Q: What is the target?

A: A bacterial helix-turn-helix transcriptional regulator, or possibly one domain of it. Its sequence is: MTTNKTVAKGIRDLEDLDAVFEALAHRSRRTILSILLIRGGAMTSRDIADRFSCAWATTSRHLGVLKNAGLVSVELDGREHIYRLNRDRLVTVAGGWIDRFRS

Q: The starting design is a 64-residue minibinder: NNNRMVEVLKEDDAGASTKWVPKSDLELLSSDQNGDWALLDFRTKDGEKVLAIGPVEEAEKILQ

Computed backbone of the complex, before any changes:
């Protein structure tokens, strides 16, 4: 055993799993992630709003959950927010856990 | 052919749902692709924004 880093990493991994899988447990949030991926990983608030027929408040709440799980980041570019997919976190956290069950 | 049914996704205040729409009722607004996956943005005759997300092969069939 090299250090206490292994134990701390294990606890952080459980918390990451909880946050990521909770965020993925909604069709709208999975749809947003899919659109971001296909659109090259980043979209403005206007681009996202234009894809849906719901009130922005609804879409914004979903983006907030995704952001809090670390699956998207947001930054201000001029007057528009740009949402960016954190694809590596999704694959590492969720994919890494799923891969434990392969073969 | 133009009576092909397309499964589209609609996100509104009631939530995310899917429905089948005749291809003839869909106006393509944009087409995007990343790797093996495609996103088709449509407007229905009623003015609704709907999406098709899926493998590029299926998107190509829809657009034929």
């Amino acid at each position: 055993m090299t250090t206490n880093k292994t134990v701390a990493k294990g606890i952080r991994d459980l918390e990451d799993l909880d946050a990521v899988f909770e965020a993925l447990a909604h069709r709208s949030r999975r749809t947003i992630l899919s659109i971001l991926l296909i659109r090259g990983g980043a979209m403005t608030s206007r681009d996202i709003a234009d894809r849906f027929s719901c009130a922005w408040a609804t879409t914004s709440r979903h983006l907030g959950v995704l952001k809090n799980a670390g699956l998207v980041s947001v930054e201000l570019d001029g007057r528009e927010h740009i949402y960016r997919l954190n694809r590596d976190r999704l694959v590492t956290v969720a994919g890494g856990w799923i891969d434990r069950f392969r073969s | 052919n133009n009576n092909r049914m397309v499964e589209v996704l609609k996100e509104d205040d009631a939530g995310a749902s899917t429905k089948w729409v005749p291809k003839s009722d869909l106006e393509l607004l944009s087409s995007d692709q990343n790797g093996d996956w495609a996103l088709l943005d449509f407007r229905t005759k009623d003015g609704e924004k709907v999406l098709a997300i899926g493998p590029v092969e299926e998107a190509e069939k829809i657009l034929q």

Where does it sit?

A: Its strands lie across target helices carrying Ser28, Ile35, Ile38, Arg39 and Arg51, and beside the target's Phe52–Cys54 loop. The site mixes hydrophobic patches with positive charge. All structures and outcomes here are computed rather than measured, and may be mistaken.

Q: Does the L39F variant outperform the starting design?

A: No, it is predicted to underperform badly. The binder's Leu39, on strand 4, nestles against target Ile35, Ile38 and Arg39. With phenylalanine, no reliable complex emerges, perhaps because the ring is too bulky.

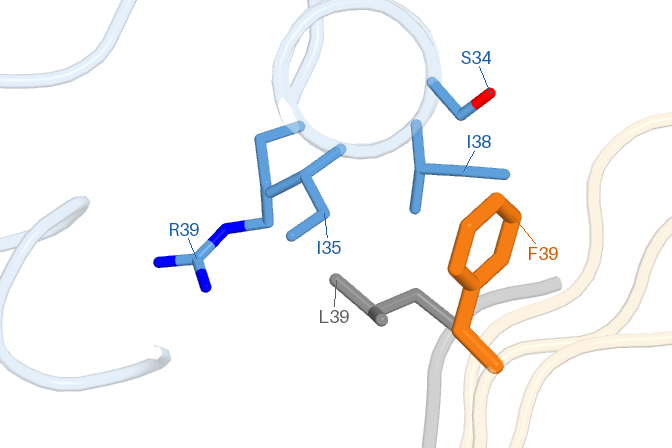
L39F beside target Ile35, Ile38 and Arg39, with the old side chain gray, the new one orange and target residues blue. Only one of the repeated predictions is pictured each time, with dashes for its possible hydrogen bonds; the text counts only contacts that most of the models share.

Q: What's D41T likely to do to binding?

A: Likely enhance it. On strand 4, the binder trades a salt bridge to target Arg51 for a threonine hydrogen bond. Its Lys49 and Leu51 also gain contacts with target Ser53 and Phe52, respectively. Threonine suits strands and may help the sheet settle. This variant becomes the current lead.

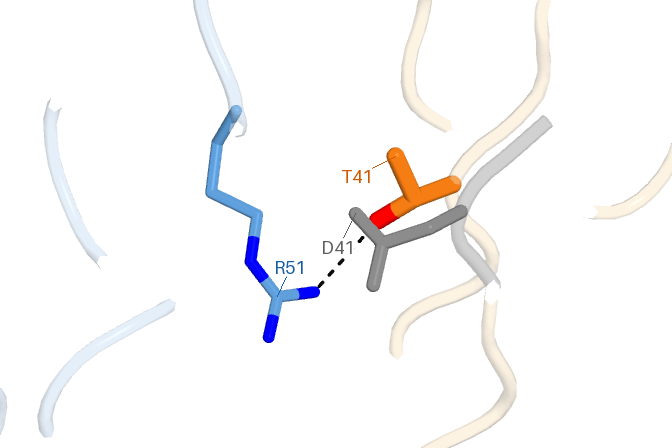
D41T beside target Arg51.

Q: Should N34R+A38R be considered a gain-of-binding variant?

A: No, the prediction is a heavy loss. The binder's Asn34, on strand 3, hydrogen-bonds to the backbone of target Leu37. Arginine gives that up and brings positive charge near target Arg87, a plausible penalty. Binder position 38 only grazes target Ile38 either way.

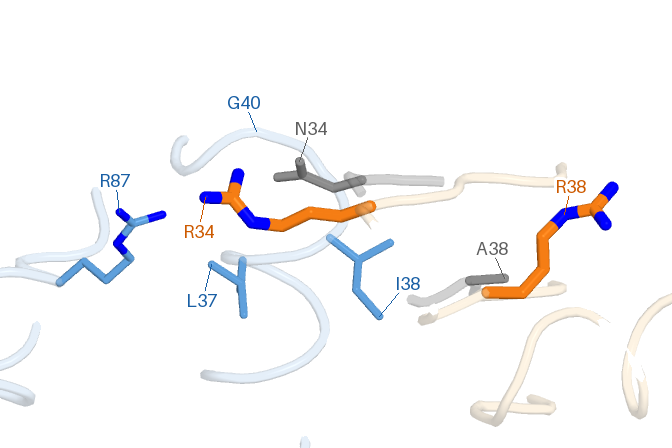
N34R+A38R near target Leu37, Ile38 and Arg87.

Q: How does D32E+W37L stack up against the current lead?

A: Far behind in predicted binding. Binder Glu32 keeps the salt bridges to target Arg39 and Arg51 but no longer lies snugly against Arg39, while binder position 37 still meets target Ile38. Hydrogen bonds to target Arg51, Ser53 and Thr58 vanish elsewhere. The longer acid may shift the fit, though either replacement could be responsible.

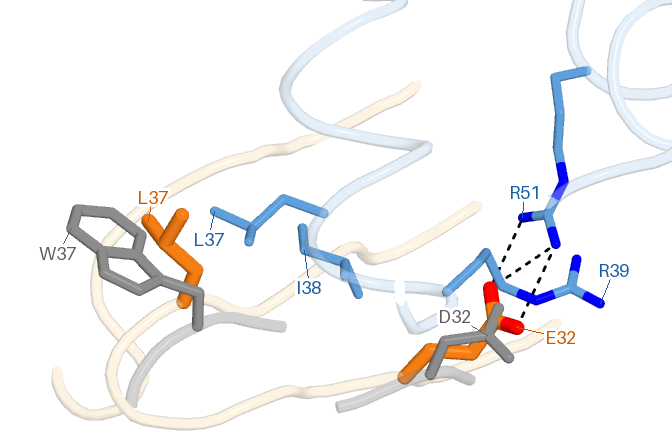
D32E+W37L near target Ile38, Arg39 and Arg51.

Q: Is binding preserved, improved or reduced following K49Y?

A: Reduced, as modelled. The binder's Lys49, on strand 5, reaches past target Arg51 to hydrogen-bond with the backbone of Asp50. Tyrosine retains the target's Phe52 and Ser53 but loses that bond, and binder Thr41 loses its bond to Arg51. A flexible amine seems to suit the exposed backbone better.

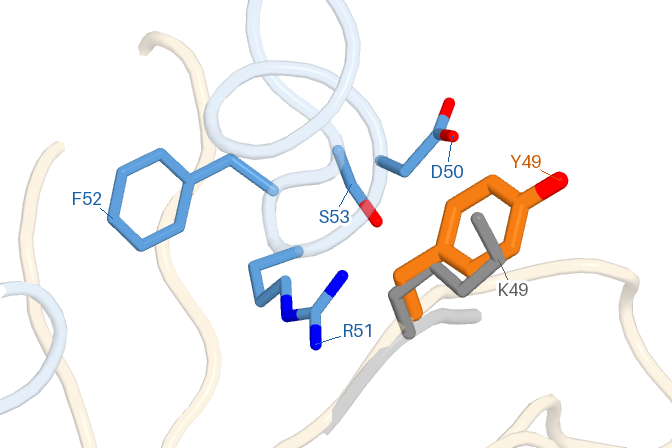
K49Y beside target Asp50, Arg51, Phe52 and Ser53.

Q: Is L9I+G54T a stronger or weaker binder than the current lead?

A: Neither, it is predicted to be about on par. Leucine and isoleucine at binder position 9 both just brush target Thr31, and binder position 54 has no lasting target contact. Neither replacement is kept.

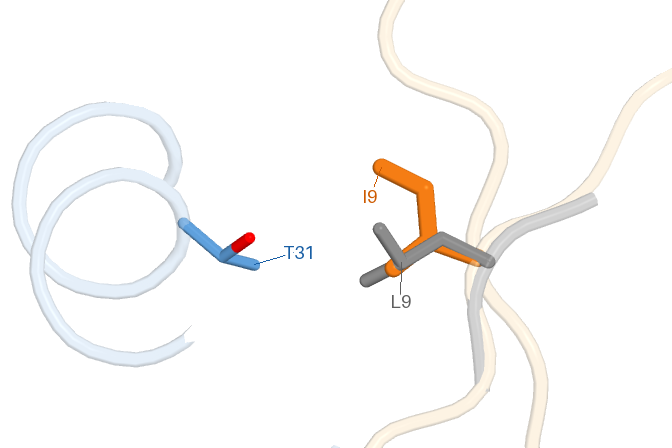
L9I beside target Thr31.

Q: Does E11K+A38G outperform the current lead?

A: No, it falls far short in the predictions. The binder's Glu11, on strand 1, hydrogen-bonds to target Ser28 and Thr31, rests against Phe52 and pairs its backbone with Ser53 and Cys54. Lysine merely leans on Cys54, and binder Asp13 shifts from the target's Ala55 and Thr58 toward Ser28. Charge reversal may dislodge this edge, though glycine could also weaken strand 4.

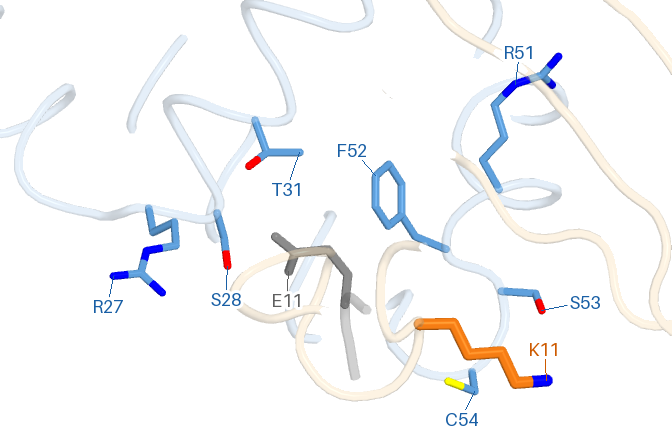
E11K among target Ser28, Thr31, Phe52, Ser53 and Cys54.

Q: What's E11K+K49T likely to do to binding?

A: Likely diminish it greatly. Binder Lys11 again loses the bonds to target Ser28 and Thr31, binder Asp13 shifts as before, and the short Thr49 gives up the bonds to target Asp50 and Ser53. The repeated disruption casts suspicion on Lys11, without isolating it.

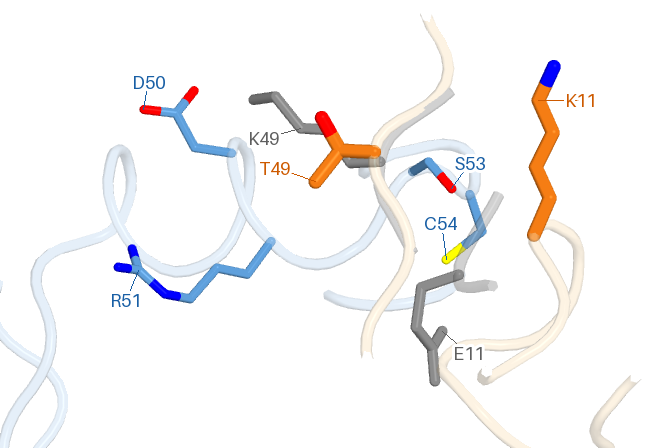
E11K+K49T near target Asp50, Arg51, Ser53 and Cys54, with the old binder laid onto the new pose.

Q: Should N34K be considered a gain-of-binding variant?

A: No, it is expected to lose binding. Like arginine, lysine at binder position 34 still touches target Ile38, but forfeits the bond to the target's Leu37 backbone and approaches Arg87. Either the missing bond or charge repulsion could explain the loss.

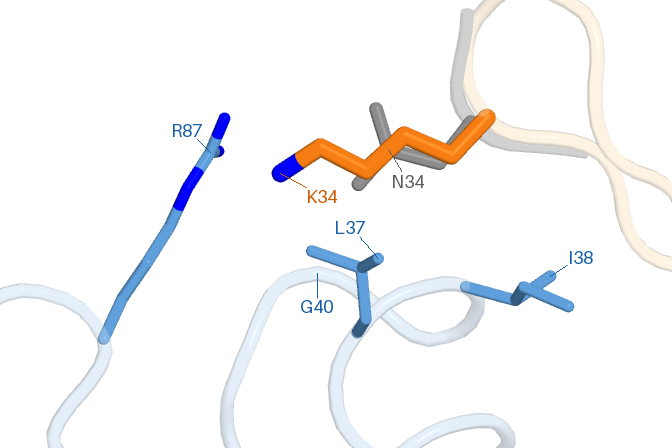
N34K near target Leu37, Ile38 and Arg87.

Q: How does Q33M+W37M stack up against the current lead?

A: Roughly level in computed binding, so the lead stands. Binder position 33 remains at the fringe of target Ile38, and Met37 covers that residue as tryptophan does. An aromatic ring appears unnecessary there.

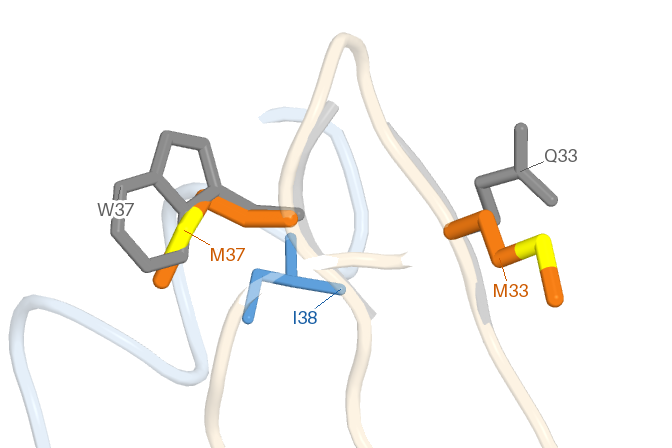
Q33M+W37M beside target Ile38.

Q: Is binding preserved, improved or reduced following D32Y?

A: Sharply reduced, by prediction. The binder's Asp32, on strand 3, forms salt bridges with target Arg39 and Arg51. With tyrosine, which is larger and uncharged, no dependable pose is found. Together with the glutamate variant, this suggests that size matters alongside charge.

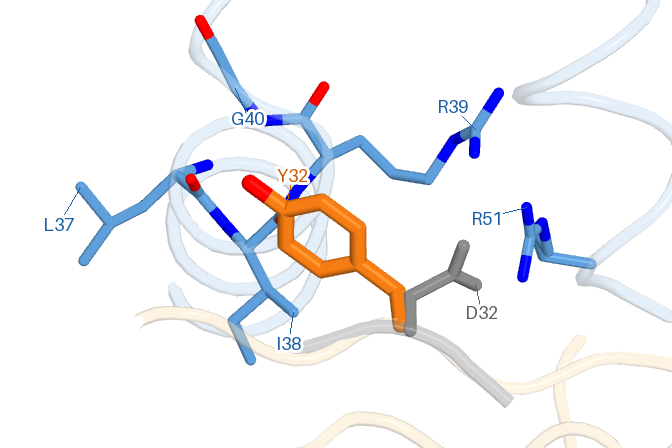
D32Y near target Arg39 and Arg51, with the variant laid onto the earlier design's pose.

Q: Is E11D+A38N a stronger or weaker binder than the current lead?

A: Weaker, as predicted. Binder Asp11 keeps the charge and the bond to target Ser28, but loses the bond to Thr31 and the backbone pairing with Ser53. Binder Leu51 also leaves target Phe52. Negative charge alone seems insufficient, although binder Asn38, still peripheral to target Ile38, may share the blame.

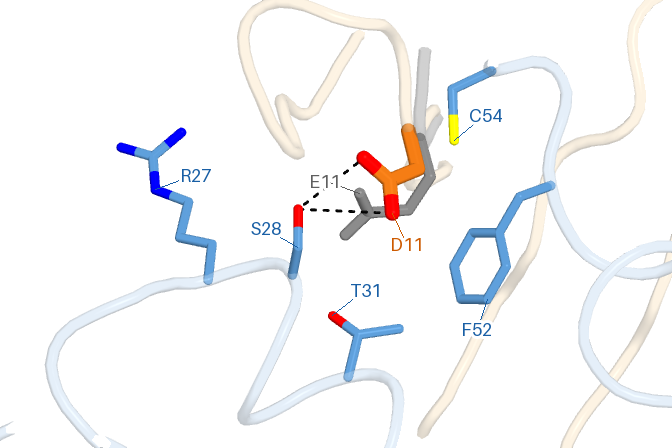
E11D among target Ser28, Thr31, Phe52 and Cys54.

Q: Does L51H outperform the current lead?

A: No, it is modelled to underperform by a wide margin. The binder's Leu51, on strand 5, lies against target Arg51 and Phe52. Histidine gains contact with Ile35 and a bond to the Arg51 backbone but leaves Phe52, and binder Glu11 unpairs from target Cys54. A polar ring probably suits this greasy patch poorly.

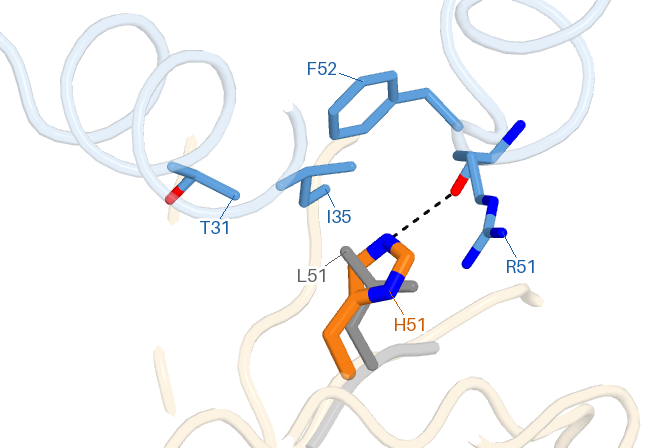
L51H among target Ile35, Arg51 and Phe52.

Q: What's Q33H likely to do to binding?

A: Likely nothing, and it is not adopted. Glutamine and histidine at binder position 33 both only skim target Ile38, consistent with a tolerant edge position.

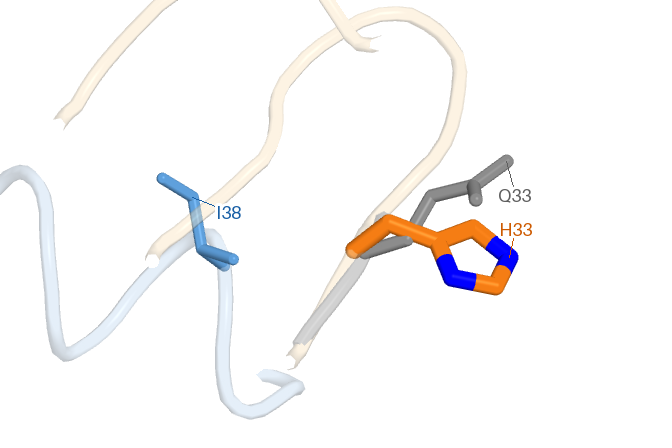
Q33H beside target Ile38.

Q: Should K10L+W37L be considered a gain-of-binding variant?

A: Yes, the predicted gain is large, and it becomes the current lead. Binder Leu10 lightly touches target Ser53, where lysine has no steady contact, and binder Leu37 takes over against target Ile38. Binder Asp12 gains contact with Ser53, while Asp13 loses its bond to target Thr58. These modest changes don't explain the gain, and neither replacement can claim it alone. They do make D32E the likelier culprit in D32E+W37L.

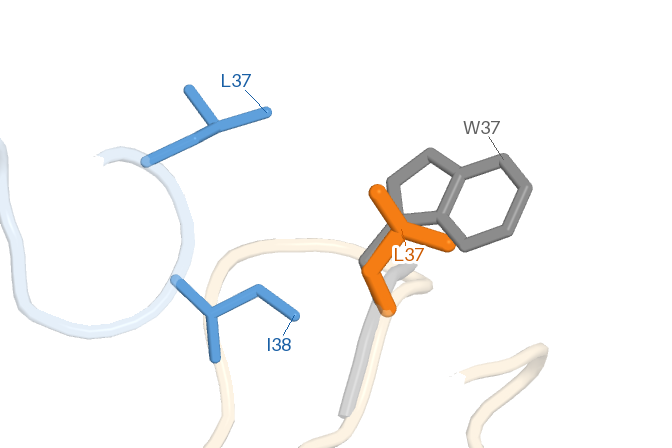
W37L beside target Leu37 and Ile38.

Q: How does E11V+S30D stack up against the current lead?

A: Ahead in predicted binding, so it takes over. Binder Val11 gives up the hydrogen bond to target Ser28 and the pairing with Cys54, but fits against Ser28, Thr31 and Phe52 and stays paired with Ser53. On strand 3, binder Asp30 turns a hydrogen bond with target Arg51 into a salt bridge, and binder Asp13 regains target Thr58. Nonpolar packing, charge pairing or both may help.

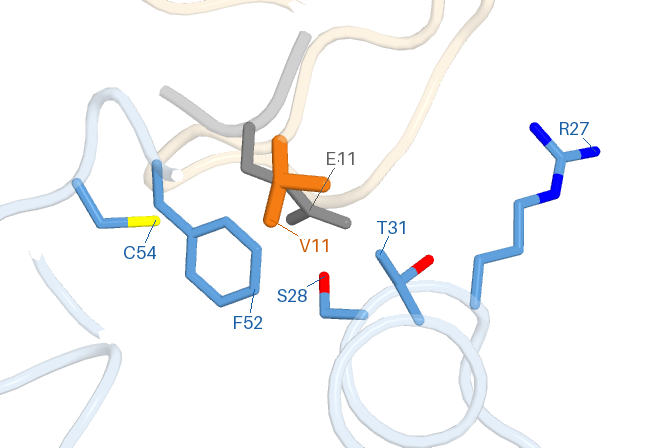
E11V among target Ser28, Thr31 and Phe52.

Q: Is binding preserved, improved or reduced following V11N+K49T?

A: The prediction is reduced binding. Binder Asn11 restores a hydrogen bond to target Ser28, and binder Asp30 gains a salt bridge to Arg39. But binder Thr49, though touching target Arg51, loses Phe52 and the Asp50 backbone. Losing lysine's reach or valine's nonpolar surface could outweigh the new bonds.

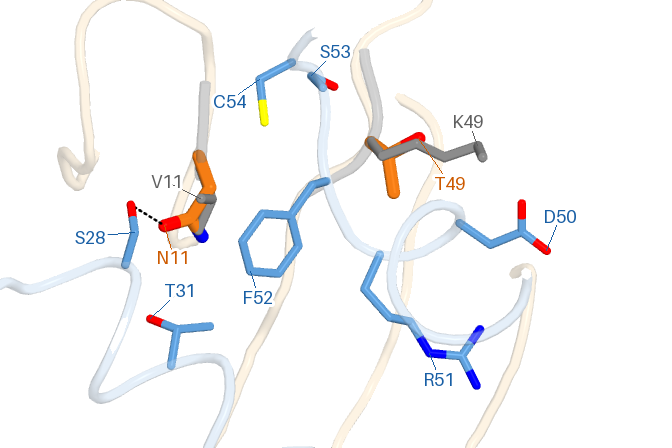
V11N+K49T near target Ser28, Thr31, Asp50, Phe52 and Ser53.

Q: Is D12L a stronger or weaker binder than the current lead?

A: Much weaker, as computed. Either residue at this binder loop position contacts target Ser53, but with leucine, binder Val11 pulls away from target Ser28 and Thr31, and binder Thr41 loosens against Arg51. Aspartate often stabilizes turns, so it may hold the loop in shape.

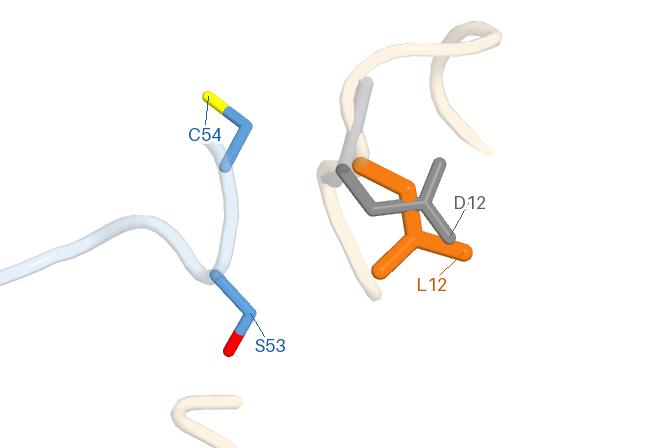
D12L beside target Ser53 and Cys54.

Q: Does V21I+P55S outperform the current lead?

A: No, they are predicted to perform alike. Neither binder position holds a steady target contact before or after, and although binder Leu51 regains target Phe52, the lead stands.

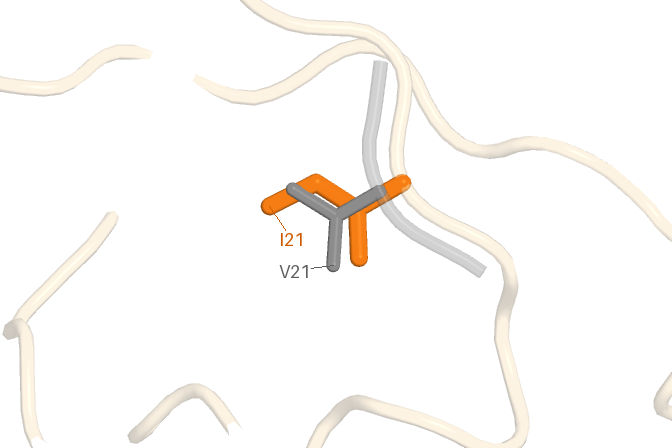
V21I, with no target residue close enough to be drawn.

Q: Which design is best overall?

A: The one carrying D41T+K10L+W37L+E11V+S30D, which has a confidently modelled interface and is predicted to bind far better than the start. Its sequence is: NNNRMVEVLLVDDAGASTKWVPKSDLELLDSDQNGDLALLTFRTKDGEKVLAIGPVEEAEKILQ

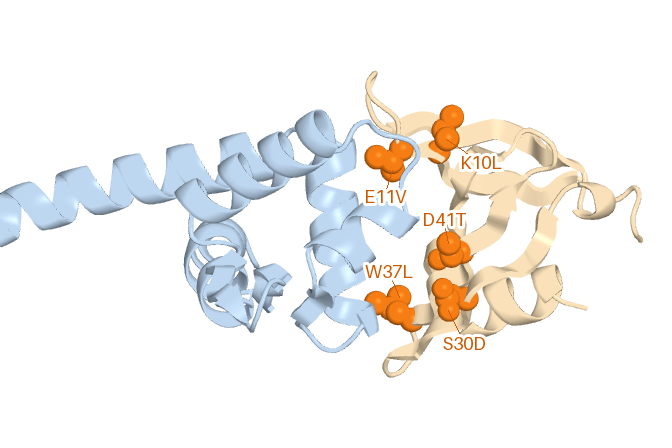
The final complex, with the target pale blue, the binder pale orange and side chains that differ from the start as orange spheres.

Q: What does this target want from a binder?

A: The predictions favor short acids at binder positions 30 and 32 facing the target's arginines, with Thr41 hydrogen-bonding to target Arg51. They favor aliphatic side chains on the hydrophobic patches: binder Leu39 against target Ile35 and Ile38, Leu37 against Ile38, Leu51 near Arg51 and Phe52, and Val11 against Thr31 and Phe52. Val11, Leu37, Asp30 and the neighboring Leu10 arrive in paired replacements, so their individual worth is uncertain.

They also favor keeping binder Asn34 and Lys49 for their bonds to the target's backbone, the strand 1 pairing with target Ser53, and the binder's Asp12–Asp13 loop. On the binder, they argue against positive charge at 11 or 34, the rings tried at 32, 39, 49 and 51, and leucine at 12. Binder positions 9, 21, 33, 54 and 55 appear to tolerate the replacements tried, with little to gain.